Student: The target is an RNA-binding protein from Bacillota: MKFIKPGVGETTRVLLRRVPYKILVKDLNDKSLDHIFILAKEKNVEVEQMDLKAYKCCGIIKNMKDI

The starting binder is a nanobody: QVQLVESGGGPVEAGGSLRLSCAASGRTDGIYPMAWFRQAPGKEREFLSVLRVKINRPSIADSVKGRFTMSRDPAKITVYLQMNGLKPEDTAVYYCAALSLDQRGGSKTFSMSMDWGQGTQVTVSS

Predicted starting complex, target first:
């Protein structure tokens, strides 16, 4: 699905450039994601913990109804 | 409830340096990422840096990398923003923020709250 931006780099870019629907995070205690948590809260974006196999986090751009 | 007090702002000539401080008080006994932001007149608030106070591992935004550095005082909950090579476009109100993660229970979502300082004005003249 092209509304999912996986990885720390893509998620950071999404948070800096627009307001994503939510952020999925593998480990809420991962120190490498501190900027993700700060940016998400600053933009009032929900963060949800989920078992993401290969990725530390994902940015969810929009619900399917916006396509 | 975390109270944040920023200091160190003021007027400075282009090419100069300033060191901003942000001291945290209140409920400071958890792990708190602390961050610096700035907002210039008529512009959106800009993220600058973040650091988890117990671990000295700062992350700096690309726009100020090489000029700004973030650090902490290991003896207290205080973070600093060292700003070198200041330019007129760095003129802004600089804000400190502290993020708290509520770790109650095994929910898929954690409560997050962010406390902000009142800001300190930095004015860079040419």
């Amino acid at each position: 699905m092209k509304f999912i931006k996986p990885g720390v780099g893509e998620t950071t870019r999404v948070l800096l450039r627009r307001v994503p629907y939510k952020i999925l995070v593998k480990d809420l205690n991962d120190k490498s994601l501190d900027h993700i948590f700060i940016l998400a809260k600053e933009k009032n974006v929900e963060v949800e913990q989920m078992d993401l196999k290969a990725y530390k986090c994902c940015g969810i751009i929009k619900n399917m109804k916006d396509i | 409830q975390v109270q944040l007090v920023e200091s160190g702002g003021g007027p400075v000539e282009a090419g100069g340096s300033l060191r901003l401080s942000c001291a945290a008080s209140g409920r400071t006994d958890g792990i708190y990422p602390m961050a610096w932001f700035r907002q210039a007149p008529g512009k959106e608030r800009e993220f600058l840096s973040v650091l988890r106070v117990k671990i000295n591992r700062p992350s700096i935004a690309d726009s100020v990398k090489g000029r700004f550095t973030m650090s902490r005082d290991p003896a207290k909950i205080t973070v600093y923003l060292q700003m070198n090579g200041l330019k007129p476009e760095d003129t802004a109100v600089y804000y400190c923020a502290a993020l708290s993660l509520d770790q109650r229970g095994g929910s898929k979502t954690f409560s997050m709250s962010m406390d902000w300082g009142q800001g300190t004005q930095v004015t860079v003249s040419s």

Numbering each chain sequentially, how does the binder sit?

Tutor: The structures and binding outcomes here all come from computer prediction, with nothing measured. The binder lies along a helical stretch of the target. Its Pro33, Ala35, Phe37, Phe47 and Val50 cover the target's Asp34, His35, Ile38 and Leu39. Binder Arg52 forms a salt bridge with target Asp34, and binder Arg45 with target Glu42. CDR3 reaches over the target's Phe37 and Lys41 to the strand at Val47 to Gln49.

Student: True or false: R52L with Q103K would cost the binder some predicted binding.

Tutor: True, a great deal, so the starting design remains the current lead. In CDR2, leucine cannot replace Arg52's salt bridge to target Asp34, while Gln103 in CDR3 has no steady contact to lose. The variant has no reliable pose. I suspect the missing charge, though the changes come together.

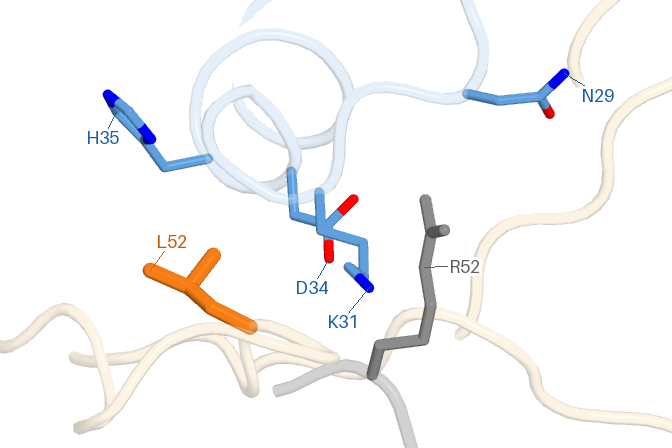
R52L laid onto the earlier pose near target Lys31 and Asp34, with the old side chain gray, the new one orange and target residues blue. Here and below, any dashes link polar atoms that lie close in one sampled model; the discussion ignores those that don't recur across predictions.

Student: What's the predicted effect of R52K alone?

Tutor: Negative. Lysine keeps the charge and hydrogen-bonds to the backbone of target Lys31, but the salt bridge with Asp34 disappears. Binder Ile55 also loses touch with Lys31. Arginine's longer reach and broad guanidinium group seem to matter beyond charge alone.

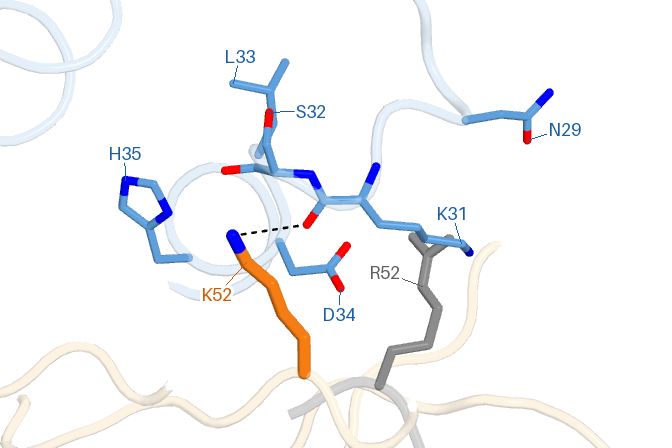
R52K beside target Lys31, Ser32 and Asp34.

Student: Determine whether predicted binding rises after P33R with I55D.

Tutor: No, it falls. Pro33 in CDR1 rests on target Asp34, and Ile55 in CDR2 on target Lys31. Each new charge looks complementary to its neighbour, yet no dependable pose emerges. Burying charges may cost more than pairing them repays, but neither change can be singled out.

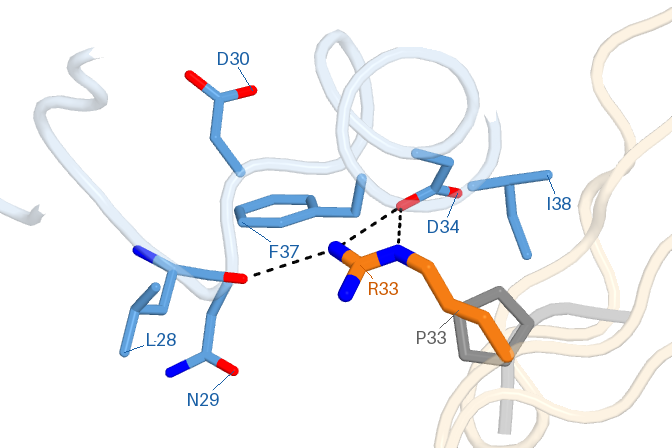
P33R near target Asp34, Phe37 and Ile38.

Student: Explain whether the P33L variant gains or loses predicted affinity compared with the current lead.

Tutor: It gains greatly and becomes the current lead. Proline touches only target Asp34, whereas leucine also reaches Phe37 and Ile38. Binder Phe47 adds contact with target His35. The likely benefit is that a larger nonpolar side chain covers the helix's hydrophobic face.

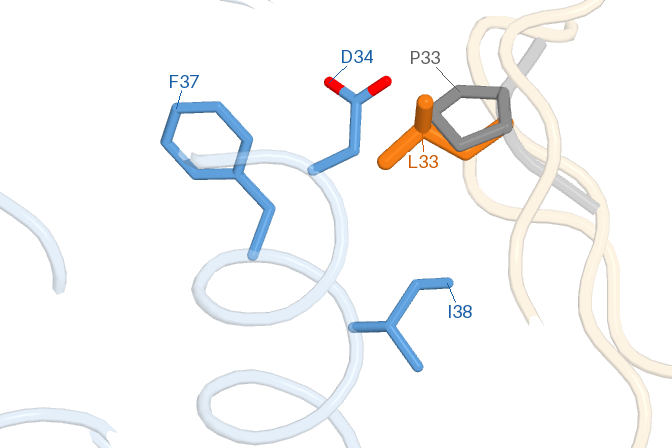
P33L beside target Asp34, Phe37 and Ile38.

Student: True or false: adding M114W would cost some predicted binding.

Tutor: True, and the loss is large. Met114 in CDR3 lies against target Lys41 and Glu42, where a flexible chain can adapt to its neighbours. With tryptophan there is no trustworthy pose, perhaps because its rigid rings don't fit.

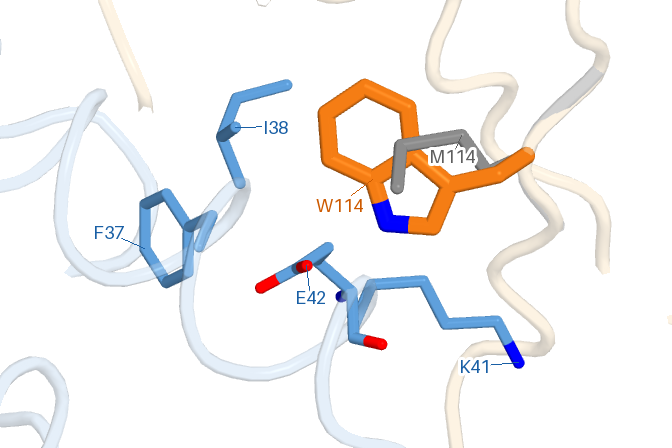
M114W laid onto the earlier pose near target Lys41 and Glu42.

Student: How is A35Y predicted to affect binding?

Tutor: Negatively, and strongly so. The binder's Ala35, in CDR1, sits directly against target Ile38. The tyrosine variant finds no convincing placement, which suggests there is room for little more than a methyl group.

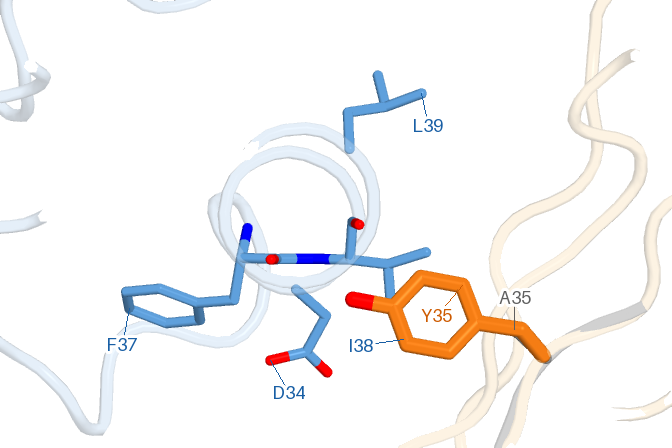
A35Y laid onto the earlier pose near target Phe37 and Ile38.

Student: Does predicted binding rise after R52K together with L101P?

Tutor: No, it falls steeply. In the current lead, Arg52 pairs with target Asp34 and hydrogen-bonds to the backbone of Asn29. The variant docks differently, with Lys52 against target Glu42 instead. Position 101 makes no steady contact either way, though proline could reshape CDR3 and compound the loss of arginine.

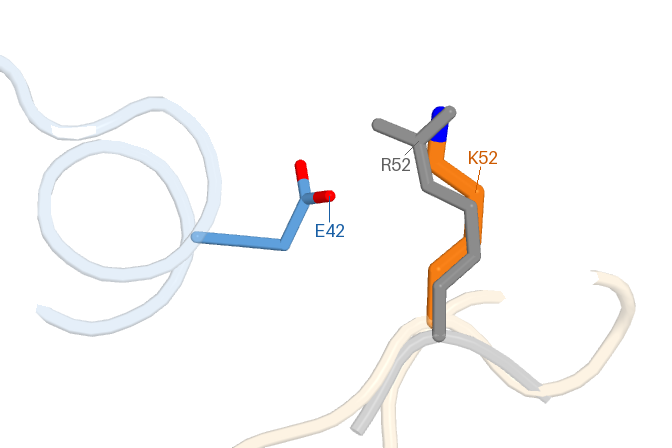
R52K beside target Glu42, with the old binder laid onto the new pose.

Student: Does the K108T variant gain or lose predicted affinity against the current lead?

Tutor: Neither; it is about the same, and Lys108 stays. This CDR3 position hydrogen-bonds to target Gln49 backbone to backbone, which threonine does equally. Its added contact with target Glu48 brings no evident benefit.

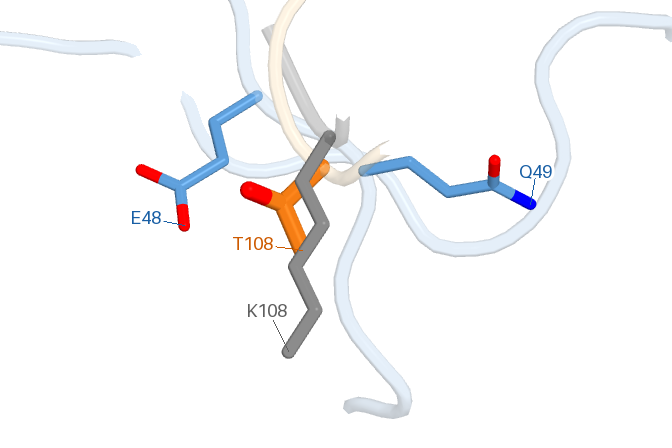
K108T beside target Glu48 and Gln49.

Student: True or false: R52T with S113K would weaken predicted binding.

Tutor: True, severely, and no pose is well supported. Threonine is short and uncharged, so it cannot reproduce Arg52's bridge to target Asp34. Ser113 in CDR3 only grazes target Lys41, and a lysine there might be repelled by it. Either change could contribute.

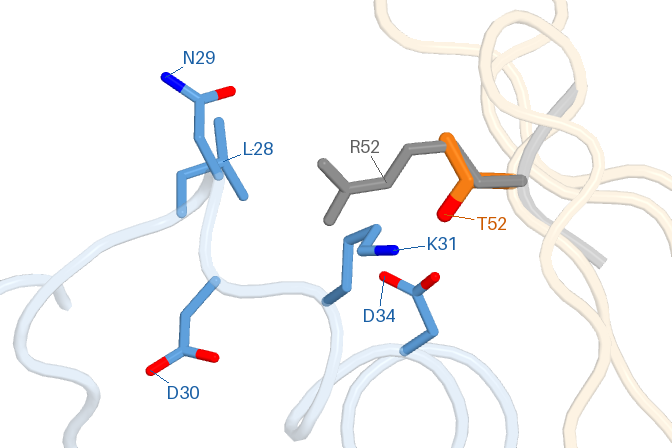
R52T laid onto the earlier pose near target Asn29, Lys31 and Asp34.

Student: What's the predicted effect of R52N?

Tutor: Negative, by a wide margin. Asparagine hardly reaches target Lys31 and Asp34, and both the salt bridge and the bond to Asn29's backbone vanish. Farther away, binder Thr109 loses its hydrogen bond to target Glu46. As a lone change, this suggests polarity cannot replace arginine's length and charge.

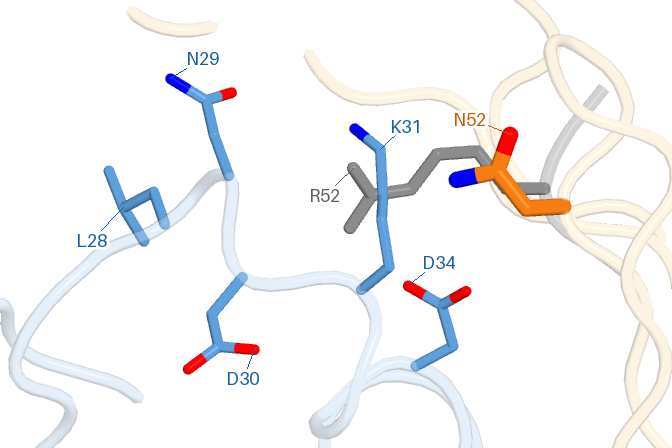
R52N near target Asn29, Lys31 and Asp34.

Student: Determine whether predicted binding rises after Y32P with V50R.

Tutor: No, it drops sharply, leaving no reliable pose. Tyr32 in CDR1 hydrogen-bonds to the backbone of target Leu28, which proline has no donor for. Val50 in CDR2 nestles against target Asp34, His35 and Ile38, where arginine may be too bulky. Their separate effects are unknown.

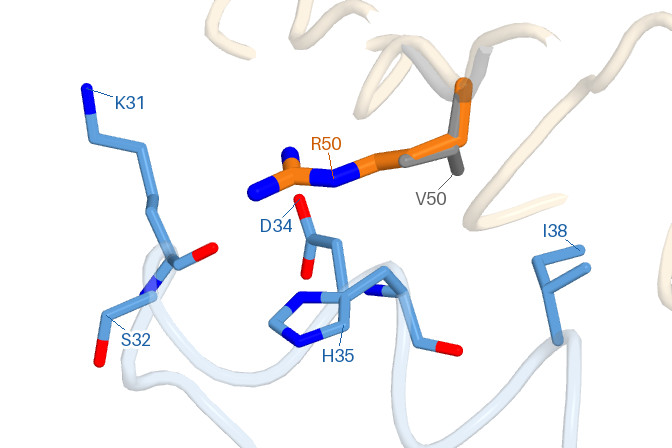
V50R laid onto the earlier pose near target Asp34, His35 and Ile38.

Student: Explain whether Y32R with L33W gains or loses predicted affinity.

Tutor: It gains, and this variant becomes the current lead. Arg32 keeps the bond to target Leu28's backbone and adds one to Asn29. Trp33 covers target Asp34, Phe37 and Ile38 as leucine did, and also hydrogen-bonds to Asp34, as its ring NH allows. Binder Met114 now reaches target Ile38, although Lys108 and Thr109 lose their bonds to Gln49 and Glu46. Both changes look useful, but the credit belongs to the pair.

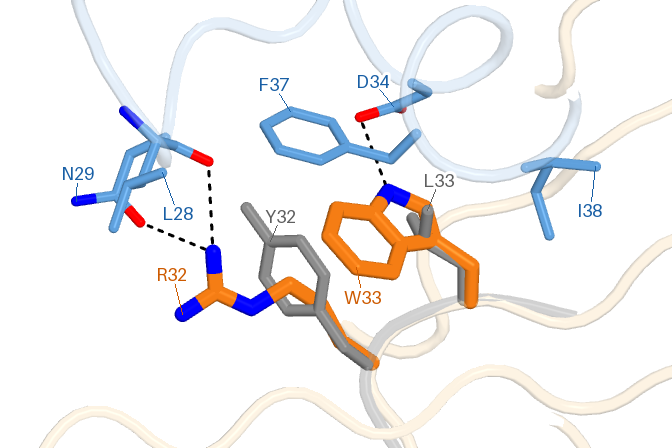
Y32R and L33W beside target Leu28, Asn29, Asp34, Phe37 and Ile38.

Student: True or false: adding T109R would cost some predicted binding.

Tutor: False; binding is expected to stay about level, and the current lead keeps Thr109. Neither side chain at this CDR3 position holds a steady contact, so the new charge apparently has no partner.

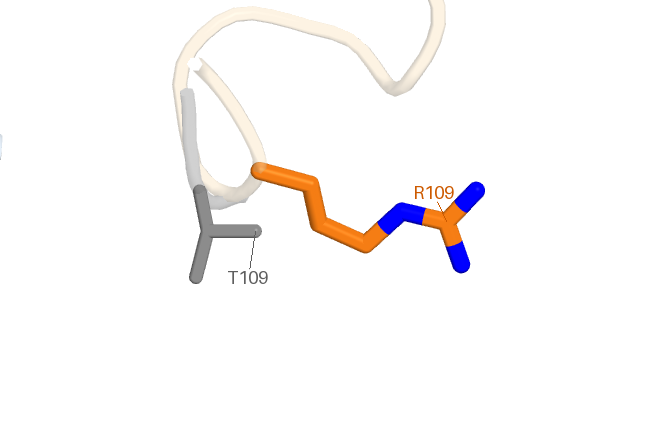
T109R, with no target residue close enough to draw.

Student: What's the predicted effect of R52I with M114A?

Tutor: Negative, heavily so, with no credible pose. Isoleucine cannot supply Arg52's salt bridge to target Asp34 or its bonds to the backbone of Asn29 and Asp30. Alanine is probably too short to cover target Ile38, Lys41 and Glu42 as Met114 does. The pair doesn't reveal what shortening position 114 costs by itself.

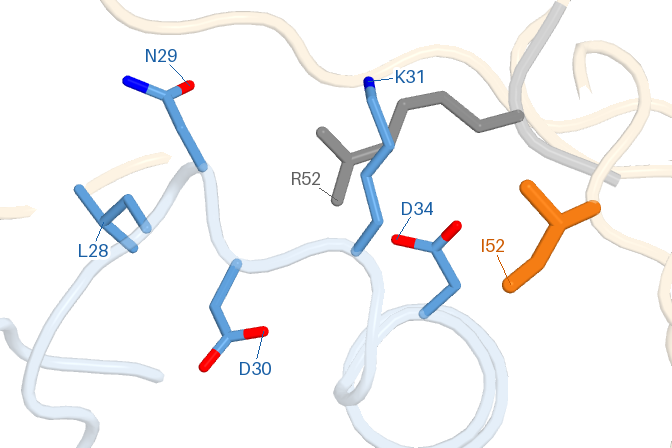
R52I near target Asn29, Asp30, Lys31 and Asp34.

Student: Does predicted binding rise after L99F with S113D?

Tutor: No, it falls a long way. Leu99 in CDR3 fits against target Phe37, Ile38 and Lys41, but phenylalanine loses Phe37. Asp113 makes no steady contact, despite the nearby Lys41 that serine brushed. Binder Ala35 leaves target Ile38, and Arg32 and Arg52 each lose a bond to the target's backbone. The ring may disturb the seating, though it isn't tested alone.

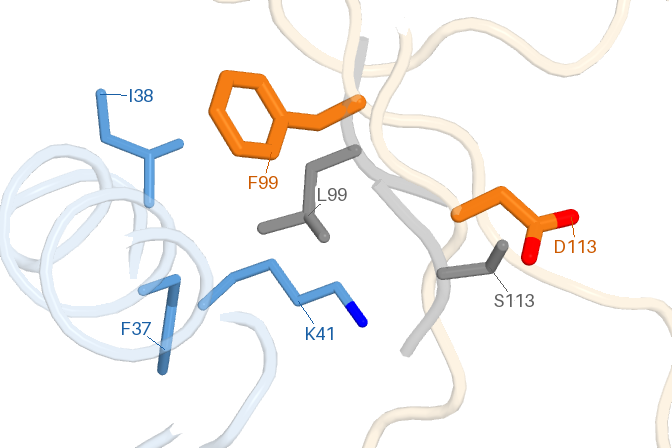
L99F and S113D near target Phe37, Ile38 and Lys41.

Student: Does the L99I variant gain or lose predicted affinity against the current lead?

Tutor: It loses a great deal. Isoleucine keeps only target Ile38, giving up Phe37 and Lys41. Binder Ala35 and Met114 also lose Ile38, and Arg52 its bond to target Asp30's backbone. Isoleucine matches leucine in size but branches nearer the backbone, so shape seems decisive.

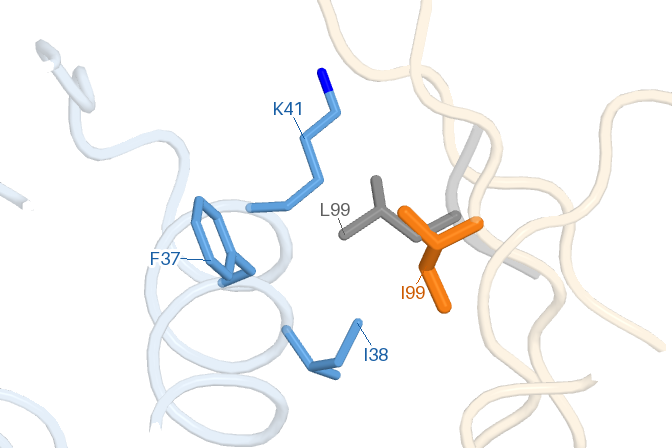
L99I near target Phe37, Ile38 and Lys41.

Student: Which design comes out best overall?

Tutor: The one carrying Y32R and tryptophan at position 33, reached through P33L and then L33W. It has a confidently modelled interface and is predicted to bind far better than the start: QVQLVESGGGPVEAGGSLRLSCAASGRTDGIRWMAWFRQAPGKEREFLSVLRVKINRPSIADSVKGRFTMSRDPAKITVYLQMNGLKPEDTAVYYCAALSLDQRGGSKTFSMSMDWGQGTQVTVSS

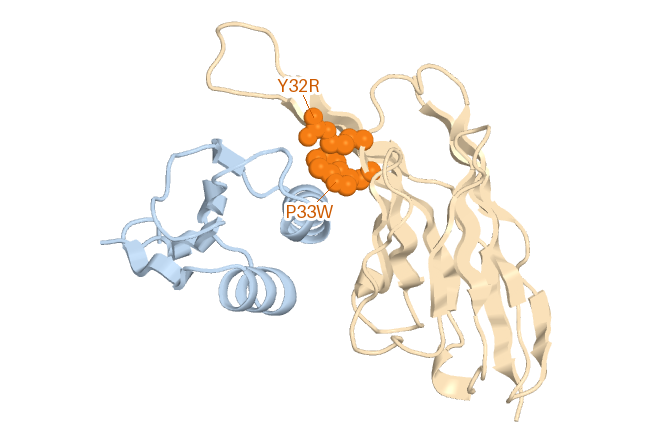
The whole final complex, with the target pale blue, the binder pale orange and side chains that differ from the start as orange spheres.

Student: So what does this target want from a binder?

Tutor: The predictions favor close nonpolar cover of the target's Phe37 and Ile38, bordered by polar bonds. On the binder, that means a large hydrophobic residue at 33, small alanine at 35, leucine specifically at 99 and flexible methionine at 114. The best design combines Trp33 with Arg32, which bonds to the target's Leu28 and Asn29.

Position 52 favors arginine, pairing with target Asp34 and the adjacent loop backbone; even lysine falls short. Binder Val50 also lines the helix, though it is only changed in a pair. Binder Phe37, Phe47 and the Arg45 bridge to target Glu42 contribute contacts but go untested.

The predictions argue against replacing Arg52, putting bulky rings at 35 or 114, altering the branching at 99, or assuming that a nearby opposite charge will help. The changes tried at peripheral positions 108 and 109 make little difference.